Mutating a minibinder against an archaeal MoaD/ThiS family protein

The target was a MoaD/ThiS family protein from a Candidatus Bathyarchaeota archaeon.

Target sequence: MIRVNLVILDENLRKIIGNKEIAFELSEDEATIEGLIMEAVKRYGCTILETFFKPGNSILLNGQNIEFLGGIKAKLSDGDRVAIMPLIAGGSKGKELYFTISIL

Starting binder sequence: SEEPLSPEERRDRMIMIEILASDDEDEAIEYLRRNGIPLDPDKLYELFEKFLGGMEDYEEFFERFIRRVREEVRRERQ

Here is the predicted structure of the unmutated complex.
């Protein structure tokens, strides 16, 4: 078993969960970003899935975008910290990008 | 579109994220102390600009945080 923490920056998700951080215990054969997502969905339902895959959001493993680590197949180790980071363009820039994607 | 980060840069970005995830300035400072991260307001500001520049939603909190770090450094010089 390994222990991984998911850091929540999304305000709505924080309100739903009632915490800014979620601890998960994963077996070694489930120790991937995909395994973490599956366990999060089991615990919190589809709402958390939308946050992981919202256009513009990035999934970071110990500060590195998982696209450089094999995507959702990226391996997790005990004590790892995972964060979902919103699009870093400022509020107006980020909202414009999100709005454009939504209407396409 | 971004390049992979060095191990030091990954650590630095995660530190900025943990600061932003804090409920208030006191919690953010406690996080830094607990993890042995120096209270260096100029460095912390530099890292914020590097990794989080343009995130307007967080600027007010970060400005309060930096002000509070400067106060803590002043007290420690006594």
């Amino acid at each position: 078993m390994i222990r991984v923490n998911l850091v929540i920056l999304d305000e709505n998700l924080r309100k739903i969960i009632g915490n800014k951080e979620i601890a998960f215990e994963l077996s070694e054969d489930e120790a991937t970003i995909e395994g973490l997502i599956m366990e999060a969905v089991k615990r919190y339902g589809c709402t958390i899935l939308e946050t992981f895959f919202k256009p513009g959001n990035s999934i970071l493993l110990n500060g590195q975008n998982i696209e450089f680590l094999g995507g959702i197949k990226a391996k997790l180790s005990d004590g790892d910290r995972v964060a979902i980071m919103p699009l870093i363009a400022g509020g107006s820039k980020g909202k414009e990008l999100y709005f454009t994607i939504s209407i396409l | 579109s971004e390049e992979p980060l060095s191990p030091e840069e990954r650590r630095d970005r995660m530190i900025m994220i943990e600061i932003l995830a804090s409920d208030d300035e006191d919690e953010a400072i406690e996080y830094l102390r607990r993890n042995g991260i120096p209270l260096d307001p100029d460095k912390l500001y530099e890292l914020f600009e590097k990794f989080l520049g343009g995130m307007e939603d967080y600027e007010e909190f970060f400005e309060r945080f930096i002000r509070r770090v400067r106060e803590e450094v002043r007290r420690e010089r006594q």

All structures and effects on binding were computational predictions, and none was measured.

The first candidate carried Glu49Gln, at a position in the binder's third helix with no steady target contact. In this binder, the mutation left predicted binding about the same. Gln49 did not engage the target either, so the charge there probably mattered little. The starting design remained the baseline.

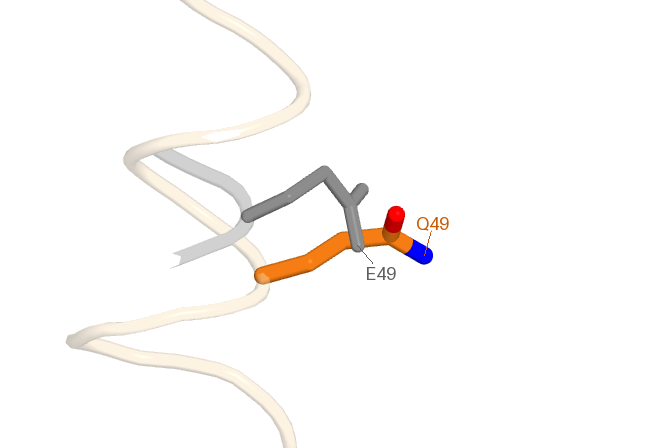
Glu49Gln, with the old side chain gray and the new one orange; target residues, blue in the close-ups, are too distant to appear here. Each close-up shows one of several predicted models, with close polar atoms joined by dashes; the description keeps to bonds found in a majority of the models.

Next came Arg10Lys + Glu18Asp in the first helix. Binder Arg10 had rested against target Gly63 and Gln64, while Glu18 had formed a salt bridge with target Arg81. In the model, the pair appeared to leave the binder worse at binding, with no reliable placement on the target. Both mutations preserved charge, which suggested that side-chain reach or shape mattered, but their effects could not be separated.

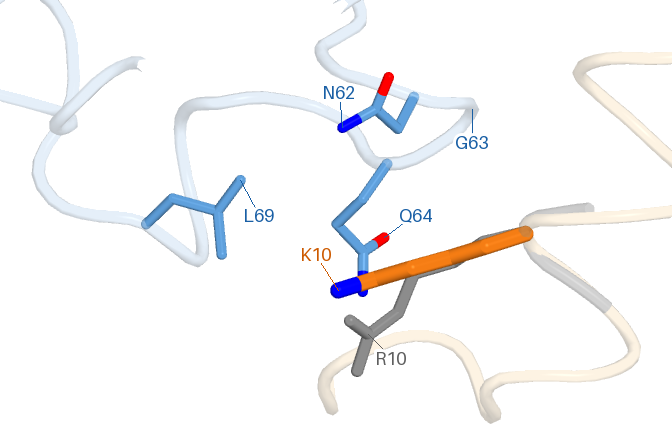
Arg10Lys with target Asn62, Gly63, Gln64 and Leu69.

Glu2Ile replaced a residue in the binder's N-terminal loop that lay against target Phe68, near the like charge of target Glu67. Binding was predicted to be severely compromised, and no convincing complex emerged. Trading a repulsive charge for a hydrophobic group beside an aromatic ring looked reasonable, and the contacts did not explain the loss.

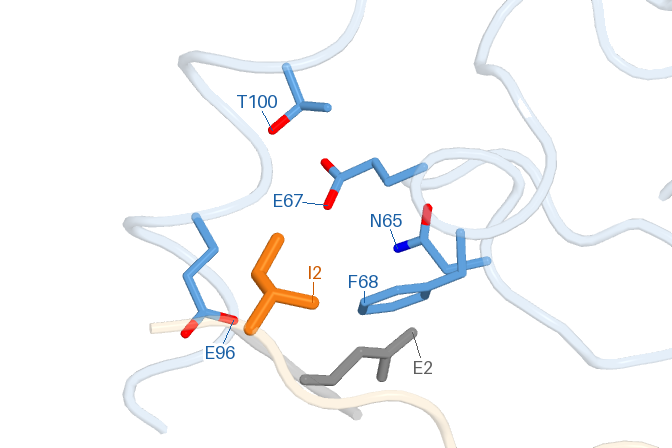
Glu2Ile with nearby target residues, including Asn65, Glu67 and Phe68.

Arg13Trp + Leu20Met altered the first helix. Binder Arg13 had packed against target Leu60 and hydrogen-bonded to the Gly63 backbone, whereas Leu20 had only grazed target Leu9 and Arg14. Together they sharply reduced predicted binding and left the binding mode uncertain. A rigid indole may have been unable to replace arginine's flexible stem and polar tip, although Leu20Met could also have contributed.

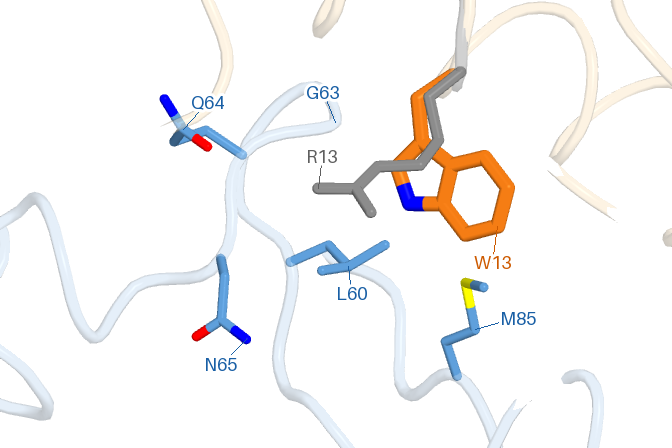
Arg13Trp with target Leu60, Gly63, Gln64, Asn65 and Met85.

Leu5Lys + Glu18Lys changed a binder loop residue whose backbone hydrogen-bonded to target Gln64, along with the salt-bridge partner of target Arg81. The modelled binder appeared far worse at binding and could not be placed with confidence. Putting a positive lysine opposite Arg81 was a plausible cause, though it was not tested alone.

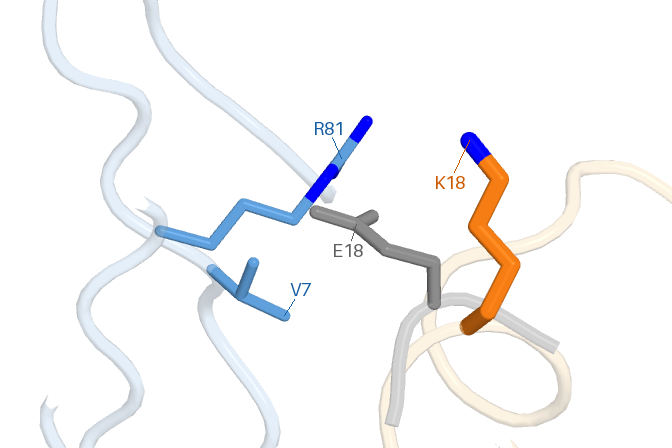
Glu18Lys with target Val7 and Arg81.

Glu3Asp + Glu18Phe paired a change at binder Glu3, which brushed target Phe68, with another replacement of the acid facing target Arg81. If these mutations were made, binding would be expected to suffer badly. No dependable arrangement was found. Phenylalanine could not have kept the salt bridge, which may account for the loss, but Glu3Asp remained a suspect too.

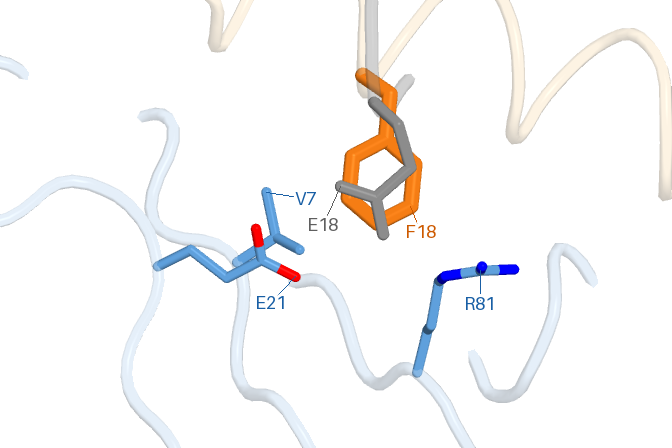
Glu18Phe with target Val7, Glu21 and Arg81.

Glu3Pro changed only that loop residue at the edge of target Phe68. In this binder, it greatly reduced predicted binding, leaving no trustworthy complex. Proline might have restricted the loop's backbone, but so light a contact offered little explanation.

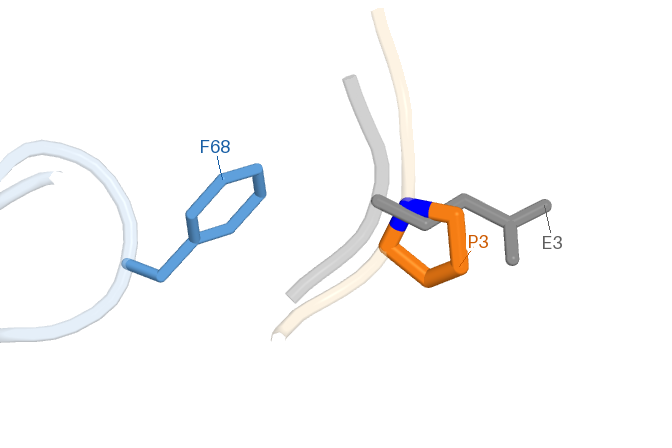
Glu3Pro with target Phe68.

Ile17Leu swapped isomers in the binder's first helix, where Ile17 sat on a hydrophobic patch of target Leu9, Ala83 and Met85. In the model, the binder appeared much worse at binding, and its position became uncertain. Since size and hydrophobicity hardly changed, the fit probably depended on isoleucine's branching close to the backbone.

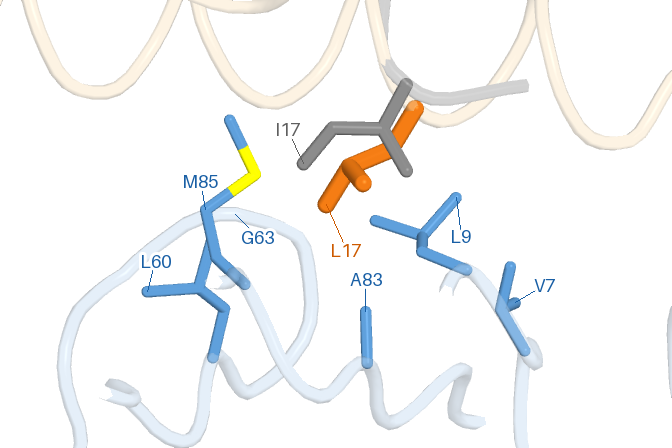
Ile17Leu with target residues including Val7, Leu9, Ala83 and Met85.

Ser22Ala + Tyr58Asn, still made on the starting design, changed two binder loops. Ser22 had lightly touched target Lys20, and Tyr58 had skimmed target Leu9 and Pro86. Binding was predicted to be greatly improved, and this candidate became the baseline.

Binder Asn58 hydrogen-bonded to target Arg14 and the Leu9 backbone, and through its own backbone to target Glu11. The backbone of Ala22 bonded to target Lys20. Nearby, binder Ile17 exchanged target Met85 for Val7, and binder Leu20 settled against target Leu9 and took over from binder Ala21 in making a backbone bond to Arg14. Binder Glu27 lost its salt bridge to Lys20. A small amide likely suited the target's exposed backbone better than a bulky ring, but neither mutation could be credited alone.

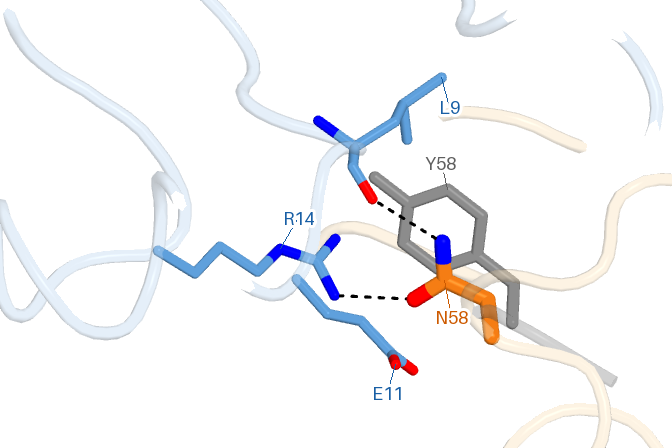
Tyr58Asn with target Leu9, Glu11 and Arg14.

Met14Gln replaced a first-helix residue that lay against target Asn62, Gly63 and Arg81. In this binder, it boosted predicted binding and was carried into the baseline. Gln14 stayed against Asn62 and added a hydrogen bond to the Gly63 backbone. An amide of similar length probably satisfied this polar target loop better than methionine had.

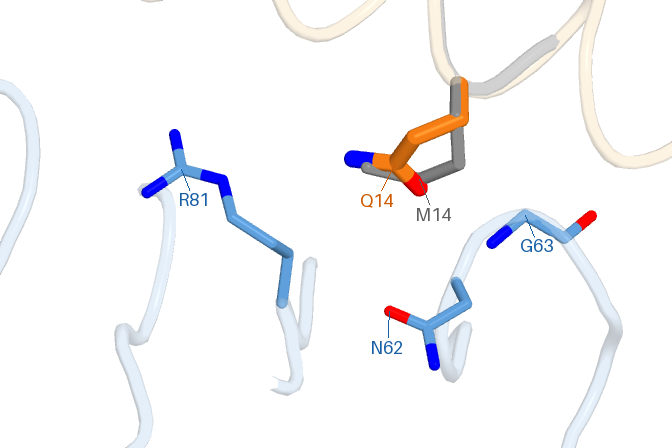
Met14Gln with target Asn62, Gly63 and Arg81.

Phe48Val changed a third-helix residue that had no consistent contact with the target. The modelled binder appeared far worse at binding and had no well-defined position. Interface contacts did not explain this, though the large ring may have supported the binder's own fold.

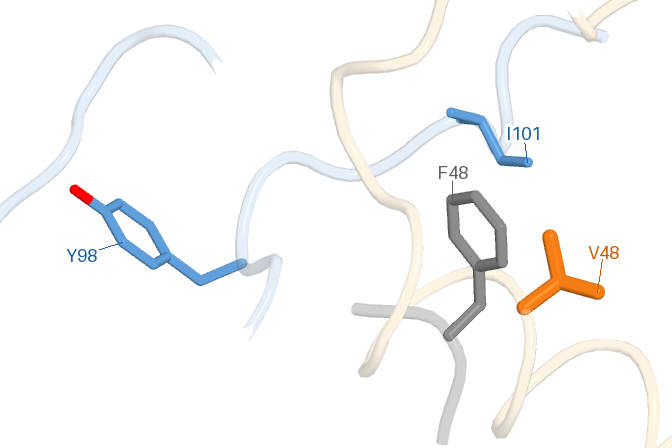
Phe48Val with target Tyr98 and Ile101.

Glu63Ala, in the binder's fourth helix, also replaced a residue without a lasting target contact. If it were made, binding would be expected to be heavily compromised. Ala63 likewise stayed off the target, but binder Asp57 and Asn58 lost their hydrogen bonds to the backbones of target Glu11 and Leu9, respectively. An indirect shift of that binder loop was a possible cause, even though binder Met55 gained contact with Leu9 and Asp57 no longer sat near the like charge of target Asp10.

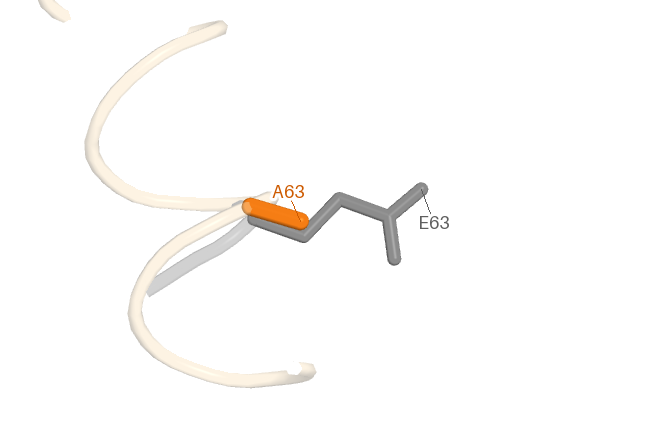
Glu63Ala, with no target residue near enough to be drawn.

Glu18Asp then came up alone. Binder Glu18 had been bridging to target Arg81 while sitting near the negative target Glu21. The mutation boosted predicted binding and joined the baseline. Asp18 kept the salt bridge and packing with Arg81 without crowding Glu21, and binder Ala21 gained contact with target Val7. The shorter acid probably retained the attraction while easing the repulsion. This cast suspicion on Arg10Lys in the earlier pair, although the baseline had changed since then.

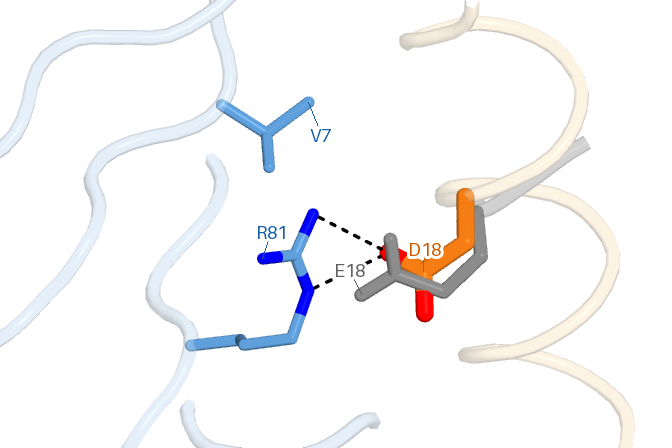
Glu18Asp with target Val7 and Arg81.

Ser1Lys + Gly53Asp changed the binder's first residue, which had no steady partner, and a loop glycine that just reached target Ile88. In the model, the pair appeared to leave the binder much worse at binding, with no credible docked arrangement. Aspartate may have been unwelcome beside a hydrophobic side chain, or the loop may have needed glycine's flexibility, but an effect of Ser1Lys could not be excluded.

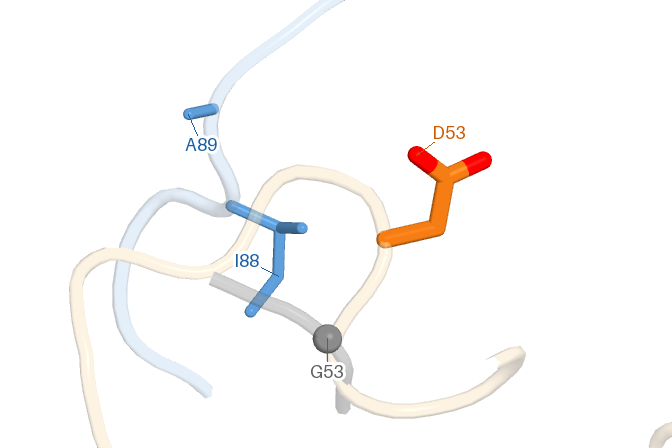
Gly53Asp with target Ile88 and Ala89.

Gln14Arg replaced the binder amide that touched target Asn62 and bonded to the Gly63 backbone. Binding was predicted to be badly compromised, and the complex was no longer clearly defined. Both methionine and glutamine had been accommodated here, so arginine's extra length, or its positive charge near target Arg81, was the likely problem.

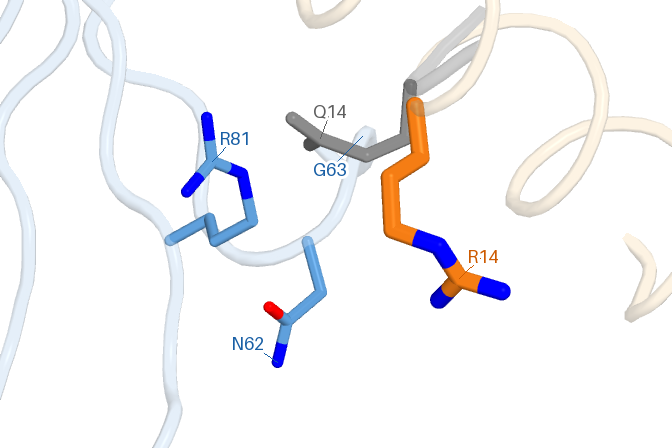
Gln14Arg with target Asn62, Gly63 and Arg81.

Ile17Tyr changed the binder residue now seated on target Val7, Leu9 and Ala83. In this binder, it steeply reduced predicted binding and gave no reliable placement. The larger, more polar ring probably did not fit a patch where even leucine had fared poorly.

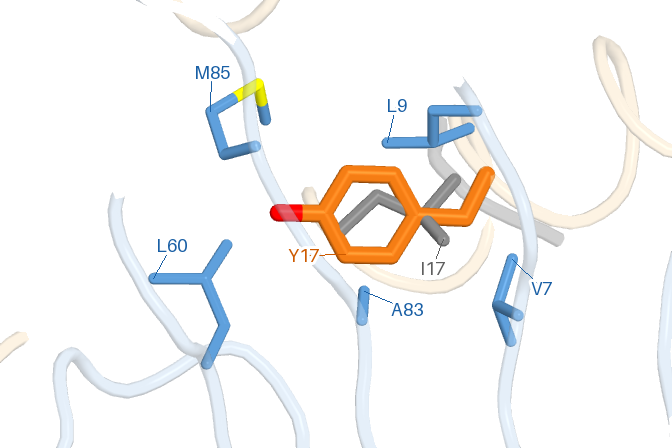
Ile17Tyr with target Val7, Leu9, Leu60, Ala83 and Met85.

The best design overall carried Met14Gln + Glu18Asp + Ser22Ala + Tyr58Asn. It had a confidently modelled interface and was predicted to bind far better than the start.

Final binder sequence: SEEPLSPEERRDRQIMIDILAADDEDEAIEYLRRNGIPLDPDKLYELFEKFLGGMEDNEEFFERFIRRVREEVRRERQ

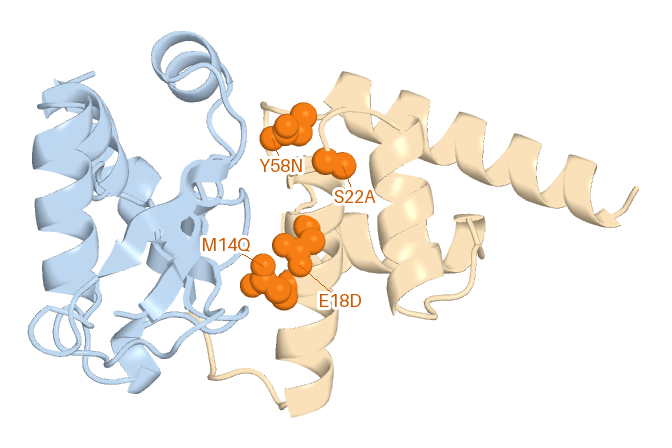
The whole final complex, with the target pale blue, the binder pale orange and the side chains that differ from the start as orange spheres.

The predictions favored an interface carried by the binder's first helix: isoleucine at 17 on target Val7, Leu9 and Ala83, a neutral amide at 14 for the target's Gly63 backbone, and a short acid at 18 that reached target Arg81 while avoiding Glu21. Binder Arg10 and Arg13 covered the target's Leu60 to Gln64 stretch and seemed worth keeping, though neither was mutated alone. In the binder's loops, alanine at 22 and asparagine at 58 were favored as a pair, hydrogen-bonding to target Lys20 and the Leu9 to Arg14 segment.

The predictions argued against reshaping or enlarging binder residue 17, putting arginine at 14 and, on evidence from paired mutations only, removing the acid at 18. They also warned against treating peripheral positions as free to change, since single mutations of binder Glu2, Glu3, Phe48 and Glu63 each carried a large predicted cost.